Interviewer: The target is Immunity protein 35 from Sphingomonas: MRIDIDSARALAEAQARECLRSLAGNRDAYLREEHAEAPNCWFFFRAKDISVPPEQSLPADCAYAVSKWGDVRMIVDLSDDAGALSQHLTVMSHFFERSPSNADV

The starting minibinder is: MSVIEEFLERLENSPSGIFAVDLVKGERSADVAVVVYGKGVVLSFRAGGTNLLVKAKNKEEALRKARKILERILEN

Modelled complex:
């Protein structure tokens, strides 16, 4: 069963909390309000006021992909490069569509 | 050649760009999304409850890190 964007954002927020709480403290929201959308997924991005030190590689410096079936994963944050972001979104949407693990049976 | 070695060969020979694959060995599996961007590589691994993002400054580092992680996921 496909989920709506509000459910997808909630899943991404839970992952972002796990990644960012130690760095940014406890807060109501860890993600920006804007998102990117493809046929089979959304991307969500870390709030701009949460800084990640350069020496911290992971999991703090990432974005979040959520399939329209509710699969959440961490991805590289390409929000500063619209062309690369668009390509990444397309690749992940096709990947989610063809993956047997995303079938809701 | 093992599924891990096939993936590593693909990563080594990949041009700049983005790809994603499923890797299956017996009852274990992982999916991997790869972004080759400039000199750097970012790898996203998902396997069962594991969700891991790894950054590497170049392909040599990426290959070394990917092998270690995939061996842990697919062979242990």
């Amino acid at each position: 069963m496909r989920i709506d964007i509000d459910s997808a954002r909630a899943l991404a927020e839970a992952q972002a909390r796990e990644c960012l709480r130690s760095l940014a403290g406890n807060r109501d929201a860890y993600l920006r309000e804007e998102h990117a959308e493809a046929p089979n997924c959304w991307f969500f991005f870390r709030a701009k006021d949460i800084s990640v030190p350069p020496e911290q590689s992971l999991p703090a410096d990432c974005a979040y992909a959520v399939s329209k079936w509710g699969d959440v994963r961490m991805i590289v944050d390409l929000s500063d490069d619209a062309g690369a972001l668009s390509q990444h979104l397309t690749v992940m949407s096709h990947f989610f569509e063809r993956s047997p693990s995303n079938a809701d049976v | 050649m093992s599924v891990i070695e096939e993936f590593l060969e693909r990563l080594e020979n990949s041009p700049s760009g983005i790809f994603a694959v499923d890797l299956v060995k017996g009852e274990r599996s992982a999916d991997v999304a790869v972004v080759v961007y400039g000199k750097g590589v970012v790898l996203s691994f998902r396997a069962g409850g594991t969700n891991l993002l790894v950054k590497a400054k170049n392909k040599e580092e990426a290959l070394r890190k990917a092998r270690k992680i995939l061996e842990r996921i697919l062979e242990n």

Designer: All structures and binding outcomes here are computed, not measured.

Interviewer: The first round combines binder substitutions A33->W, V42->S and K55->W. A33 touches target M92, V42 touches target V76, and K55 salt-bridges target D61. Is this a gain-of-affinity combination?

Designer: No, predicted affinity is about unchanged, so the start remains our baseline. W33 reaches a broader target patch, including F95 and F96, while W55 loses the salt bridge. Gains and losses may cancel.

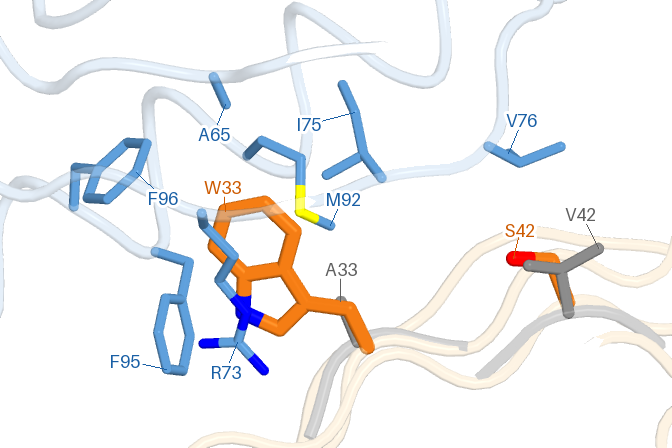
A33->W and V42->S near target V76, M92 and F95, with old side chains gray, new ones orange and target residues blue. Here and below, any dashes link polar atoms that lie close in one sampled model; the discussion ignores those that don't recur across predictions.

Interviewer: Binder L53 rests against target C62, M74 and I75. Briefly, how does L53->S change binding?

Designer: It sharply erodes predicted binding. No reliable pose emerges, probably because serine is too small and polar to cover that hydrophobic patch.

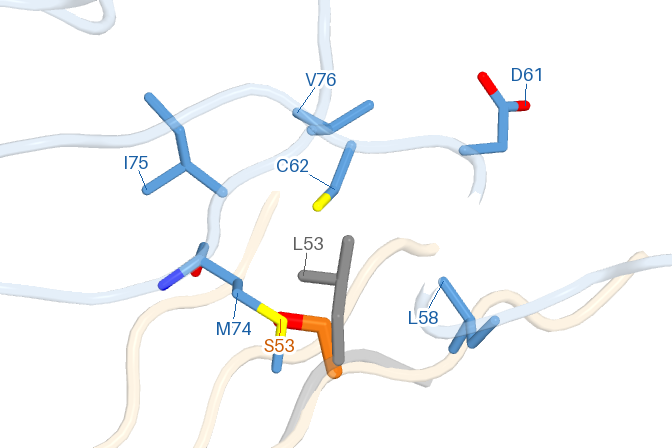
L53->S laid onto the baseline pose, near target C62, M74 and I75.

Interviewer: Binder N51 hydrogen-bonds to the target backbone at V72 and M74. Is N51->W a stronger binder, a weaker binder or no change?

Designer: A much weaker binder, as modelled. Its placement is uncertain; tryptophan likely cannot fit against that strand and reproduce those bonds.

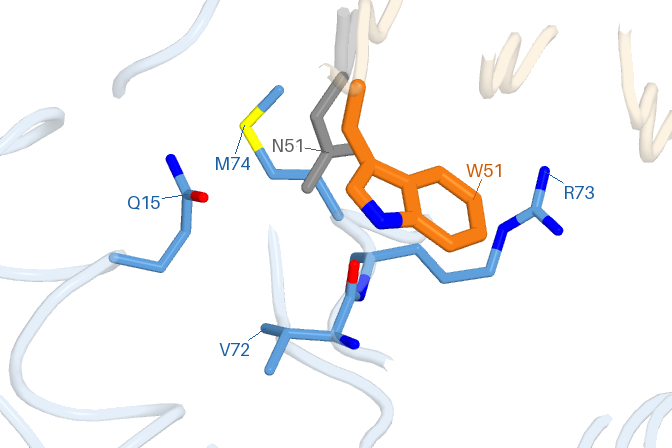
N51->W laid onto the baseline pose, near target V72, R73 and M74.

Interviewer: Binder D22 lies against target F95. Up, down or flat: where does D22->R take binding?

Designer: Far up in the prediction, making this the new baseline. Arginine hydrogen-bonds to the target backbone at S99 and P100. Reaching that loop apparently outweighs sitting near the target's positive R73.

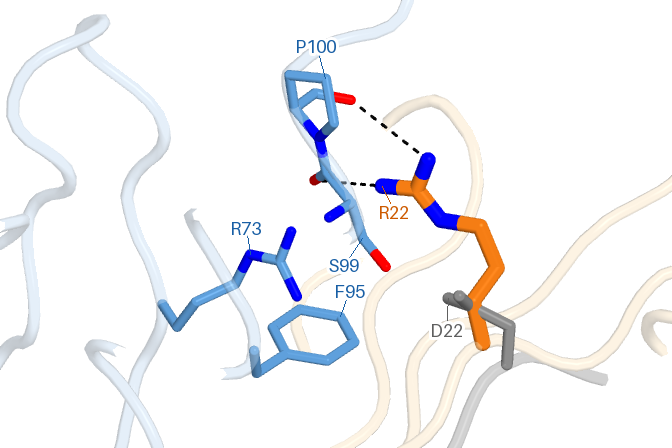
D22->R with target R73, F95, S99 and P100.

Interviewer: Binder V35 nestles against target V76 and H88. Would you expect V35->S to help engagement?

Designer: No, I expect it to hinder engagement badly. Serine only grazes target V76, and binder R22 loses target S99. Nonpolar bulk seems necessary here.

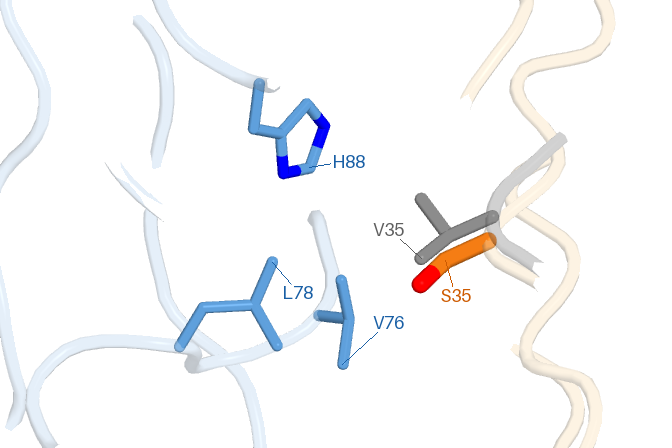
V35->S with target V76, L78 and H88.

Interviewer: Binder R22 holds the target's S99 and P100. Is R22->K a gain-of-affinity substitution?

Designer: No, it reduces predicted affinity. Lysine settles on target F95 and misses the loop, suggesting that arginine's reach and branched hydrogen-bonding tip matter beyond its charge.

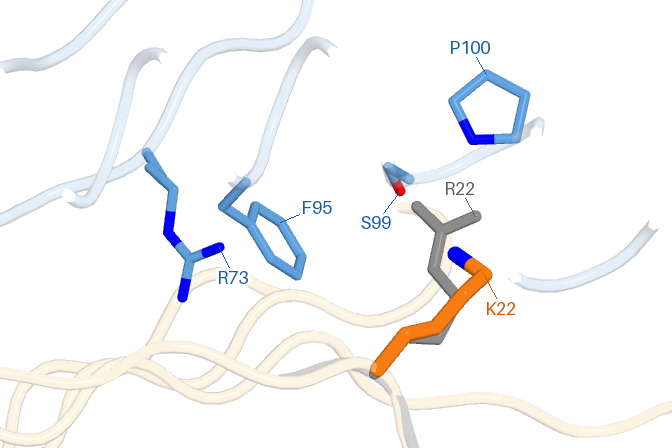
R22->K with target R73, F95, S99 and P100.

Interviewer: Binder A20 touches target F95, R22 holds that loop, and N51 bonds to target Q15, V72 and M74. How do A20->I, R22->L and N51->M together change binding?

Designer: They greatly erode modelled binding. I20 adds contact with the target helix, but L22 has no lasting partner and M51 packs without hydrogen bonds. The missing bonds may be responsible, though no substitution is isolated.

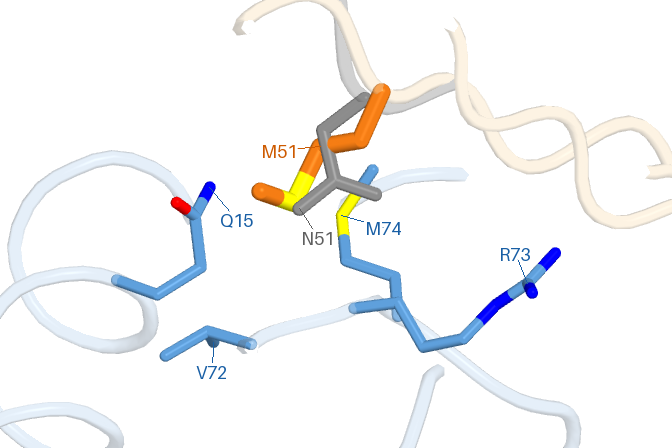
N51->M with target Q15, V72, R73 and M74.

Interviewer: Binder I18 touches target Q87, H88 and V91, V42 meets target V76, and R46 salt-bridges target D71 beside R73. How would you sort I18->S, V42->A and R46->Y together: stronger, weaker or no change?

Designer: Stronger, by prediction, and all three join the baseline. S18 hydrogen-bonds to target Q87, A42 touches target V76 and L78, and Y46 lies against target R73. Relieving repulsion with that arginine may help, but the credit cannot be divided.

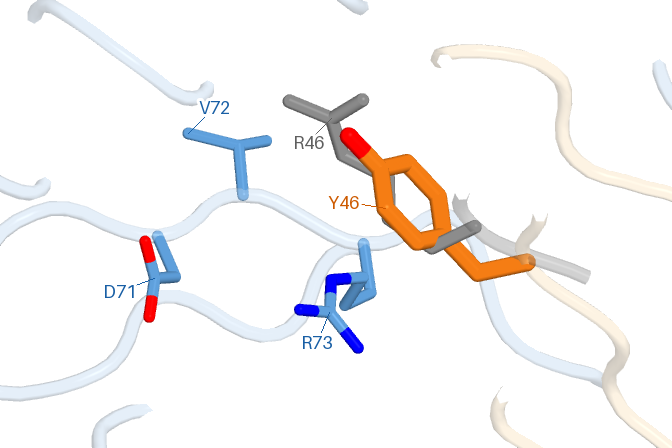
R46->Y with target D71, V72 and R73.

Interviewer: Binder Y37 now leans on target L78 and A84. Up, down or flat for Y37->K?

Designer: Predicted binding goes up, and K37 is carried forward. It forms a salt bridge with target D81, so complementing that acidic loop is the likely benefit. Binder S18 also shifts to target H88.

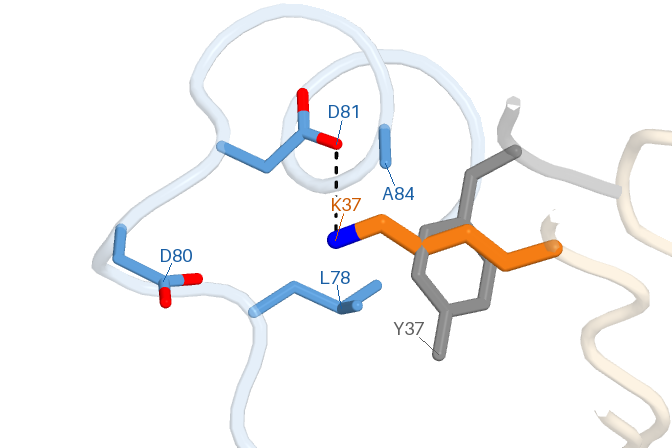
Y37->K with target L78, D80, D81 and A84.

Interviewer: Binder L53 currently covers target C62, I75 and V76. Should L53->K help engagement?

Designer: No, it is predicted to hinder it. Of those partners, lysine keeps only C62. Like serine, it seems a poor match for a hydrophobic surface.

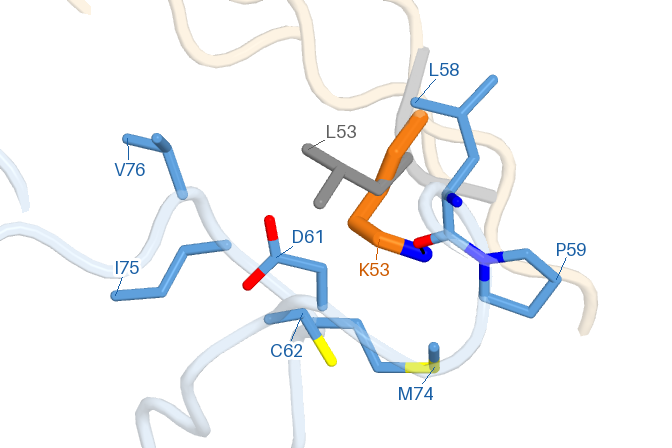
L53->K with target C62, I75 and V76.

Interviewer: Binder N51 still bonds to the backbone of target V72 and M74. Is N51->D a gain-of-affinity substitution?

Designer: No, computed affinity is essentially unchanged, so N51 stays. Aspartate loses the bond to target V72 but keeps the one to M74. A compact polar shape may suffice.

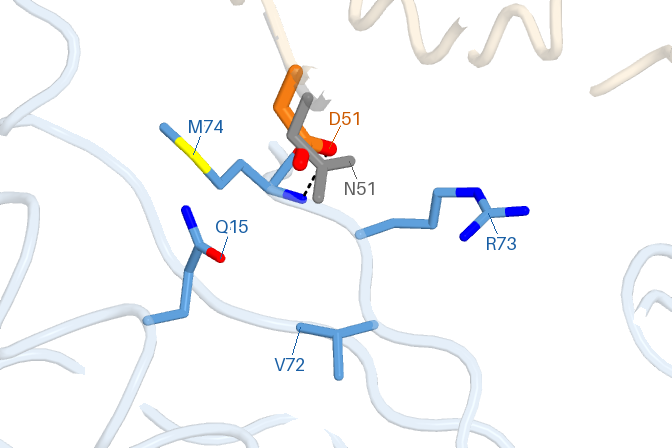
N51->D with target V72, R73 and M74.

Interviewer: Binder A20 sits against target F95, with a backbone hydrogen bond to target R98. What does A20->K do?

Designer: It severely erodes predicted binding. The complex has no dependable arrangement, perhaps because a long, charged side chain cannot fit against the helix.

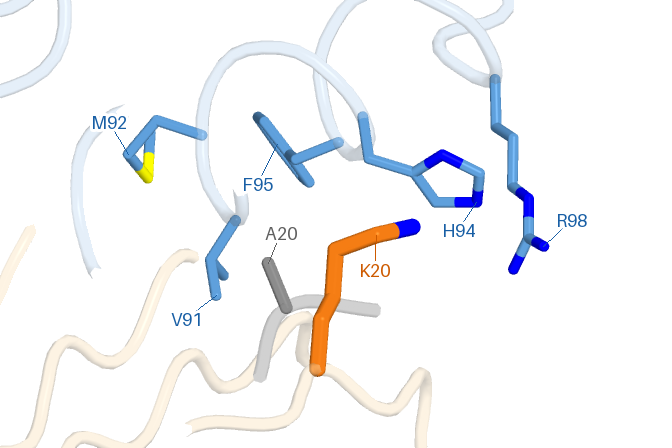
A20->K with target V91, F95 and R98.

Interviewer: Binder V21 skims target F95, V35 contacts target V76, L78 and H88, and A42 also meets that V76. Stronger, weaker or no change for V21->K, V35->D and A42->M?

Designer: Far weaker in the model, with no trustworthy pose. Burying aspartate against hydrophobic residues is a plausible cause, but any of the three could contribute.

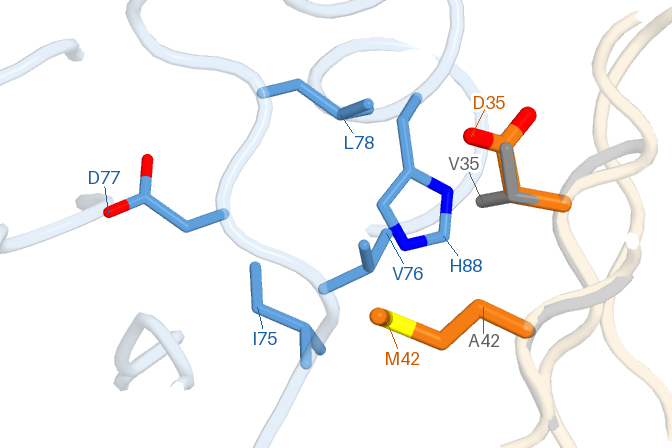
V35->D and A42->M laid onto the baseline pose, near target V76, L78 and H88.

Interviewer: Binder D31 and K55 salt-bridge target R73 and D61 respectively, and V35 occupies the same patch as before. Up, down or flat for D31->W, V35->S and K55->Y?

Designer: Modelled binding is far down. The binder sits differently, with W31 at target Q87, H88 and V91, and Y55 at target L58 and P59. V35->S was damaging alone, and losing the salt bridges may compound that.

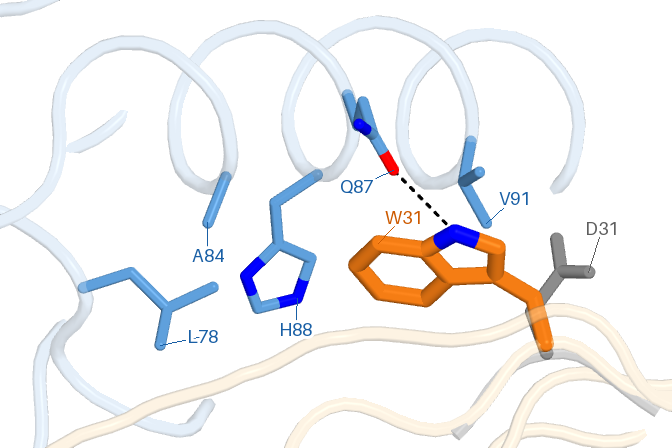
D31->W near target Q87, H88 and V91, with the old binder laid onto the new pose.

Interviewer: Binder A20 and A33 touch target F95 and M92 respectively, while R22 holds target S99 and P100. Would you expect A20->S, R22->W and A33->L to help?

Designer: No, they are predicted to hinder engagement greatly. S20 retains target F95 and L33 gains contacts, but W22 merely rests on target P100. Losing the loop bonds is my suspicion, though this round cannot separate the effects.

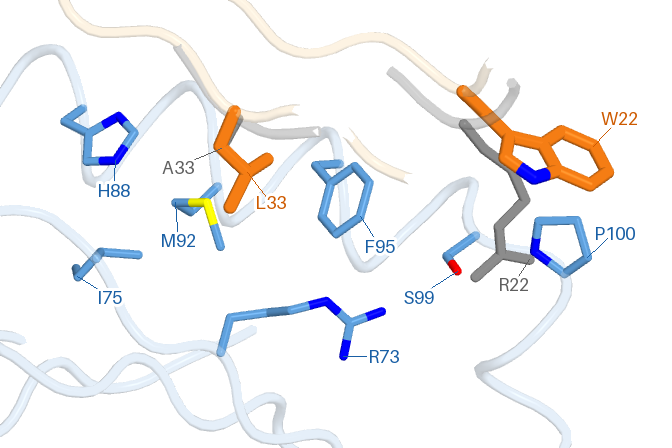
R22->W and A33->L with target M92, F95, S99 and P100.

Interviewer: Binder V35 contacts target V76, L78 and H88. Is V35->L a gain-of-affinity substitution?

Designer: No, predicted affinity is about the same, so V35 stays. Leucine loses target H88 but still covers V76 and L78, probably supplying the nonpolar bulk that serine lacks.

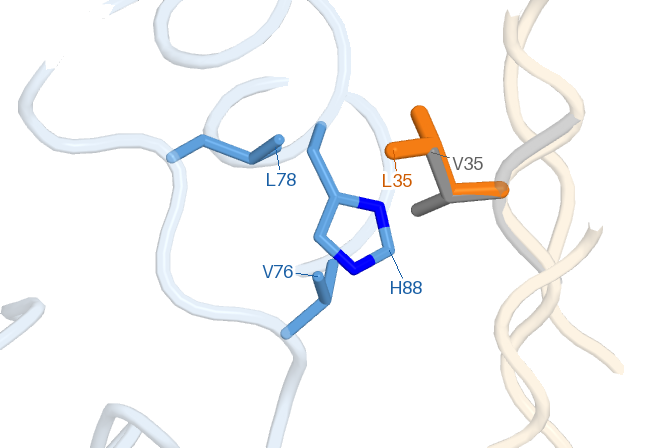
V35->L with target V76, L78 and H88.

Interviewer: Which design ranks best overall?

Designer: The one carrying I18->S, D22->R, Y37->K, V42->A and R46->Y, predicted to bind far better than the start: MSVIEEFLERLENSPSGSFAVRLVKGERSADVAVVVKGKGVALSFYAGGTNLLVKAKNKEEALRKARKILERILEN

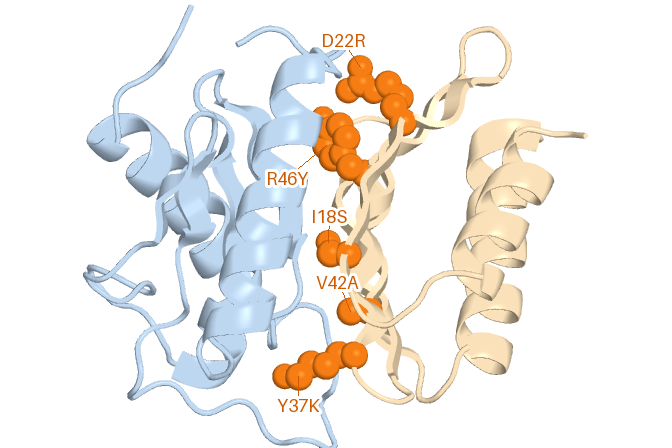
The final complex, with the target pale blue, the binder pale orange and side chains that differ from the start as orange spheres.

Interviewer: What does this target want from a binder?

Designer: The predictions favor a hydrophobic center, with binder L53 against target C62, I75 and V76, and valine or leucine at binder position 35. They also favor small A20 beside target F95, and asparagine or aspartate at binder position 51 for the target's strand backbone.

Around that center, they favor binder R22 for the target's S99 and P100, and K37 for target D81. Binder S18, A42 and Y46 are supported only as a group, while D31 and K55 supply salt bridges whose individual worth is untested.

They argue against polar or charged residues at binder positions 35 and 53, lysine at 20, tryptophan at 51, and giving up R22, even for lysine.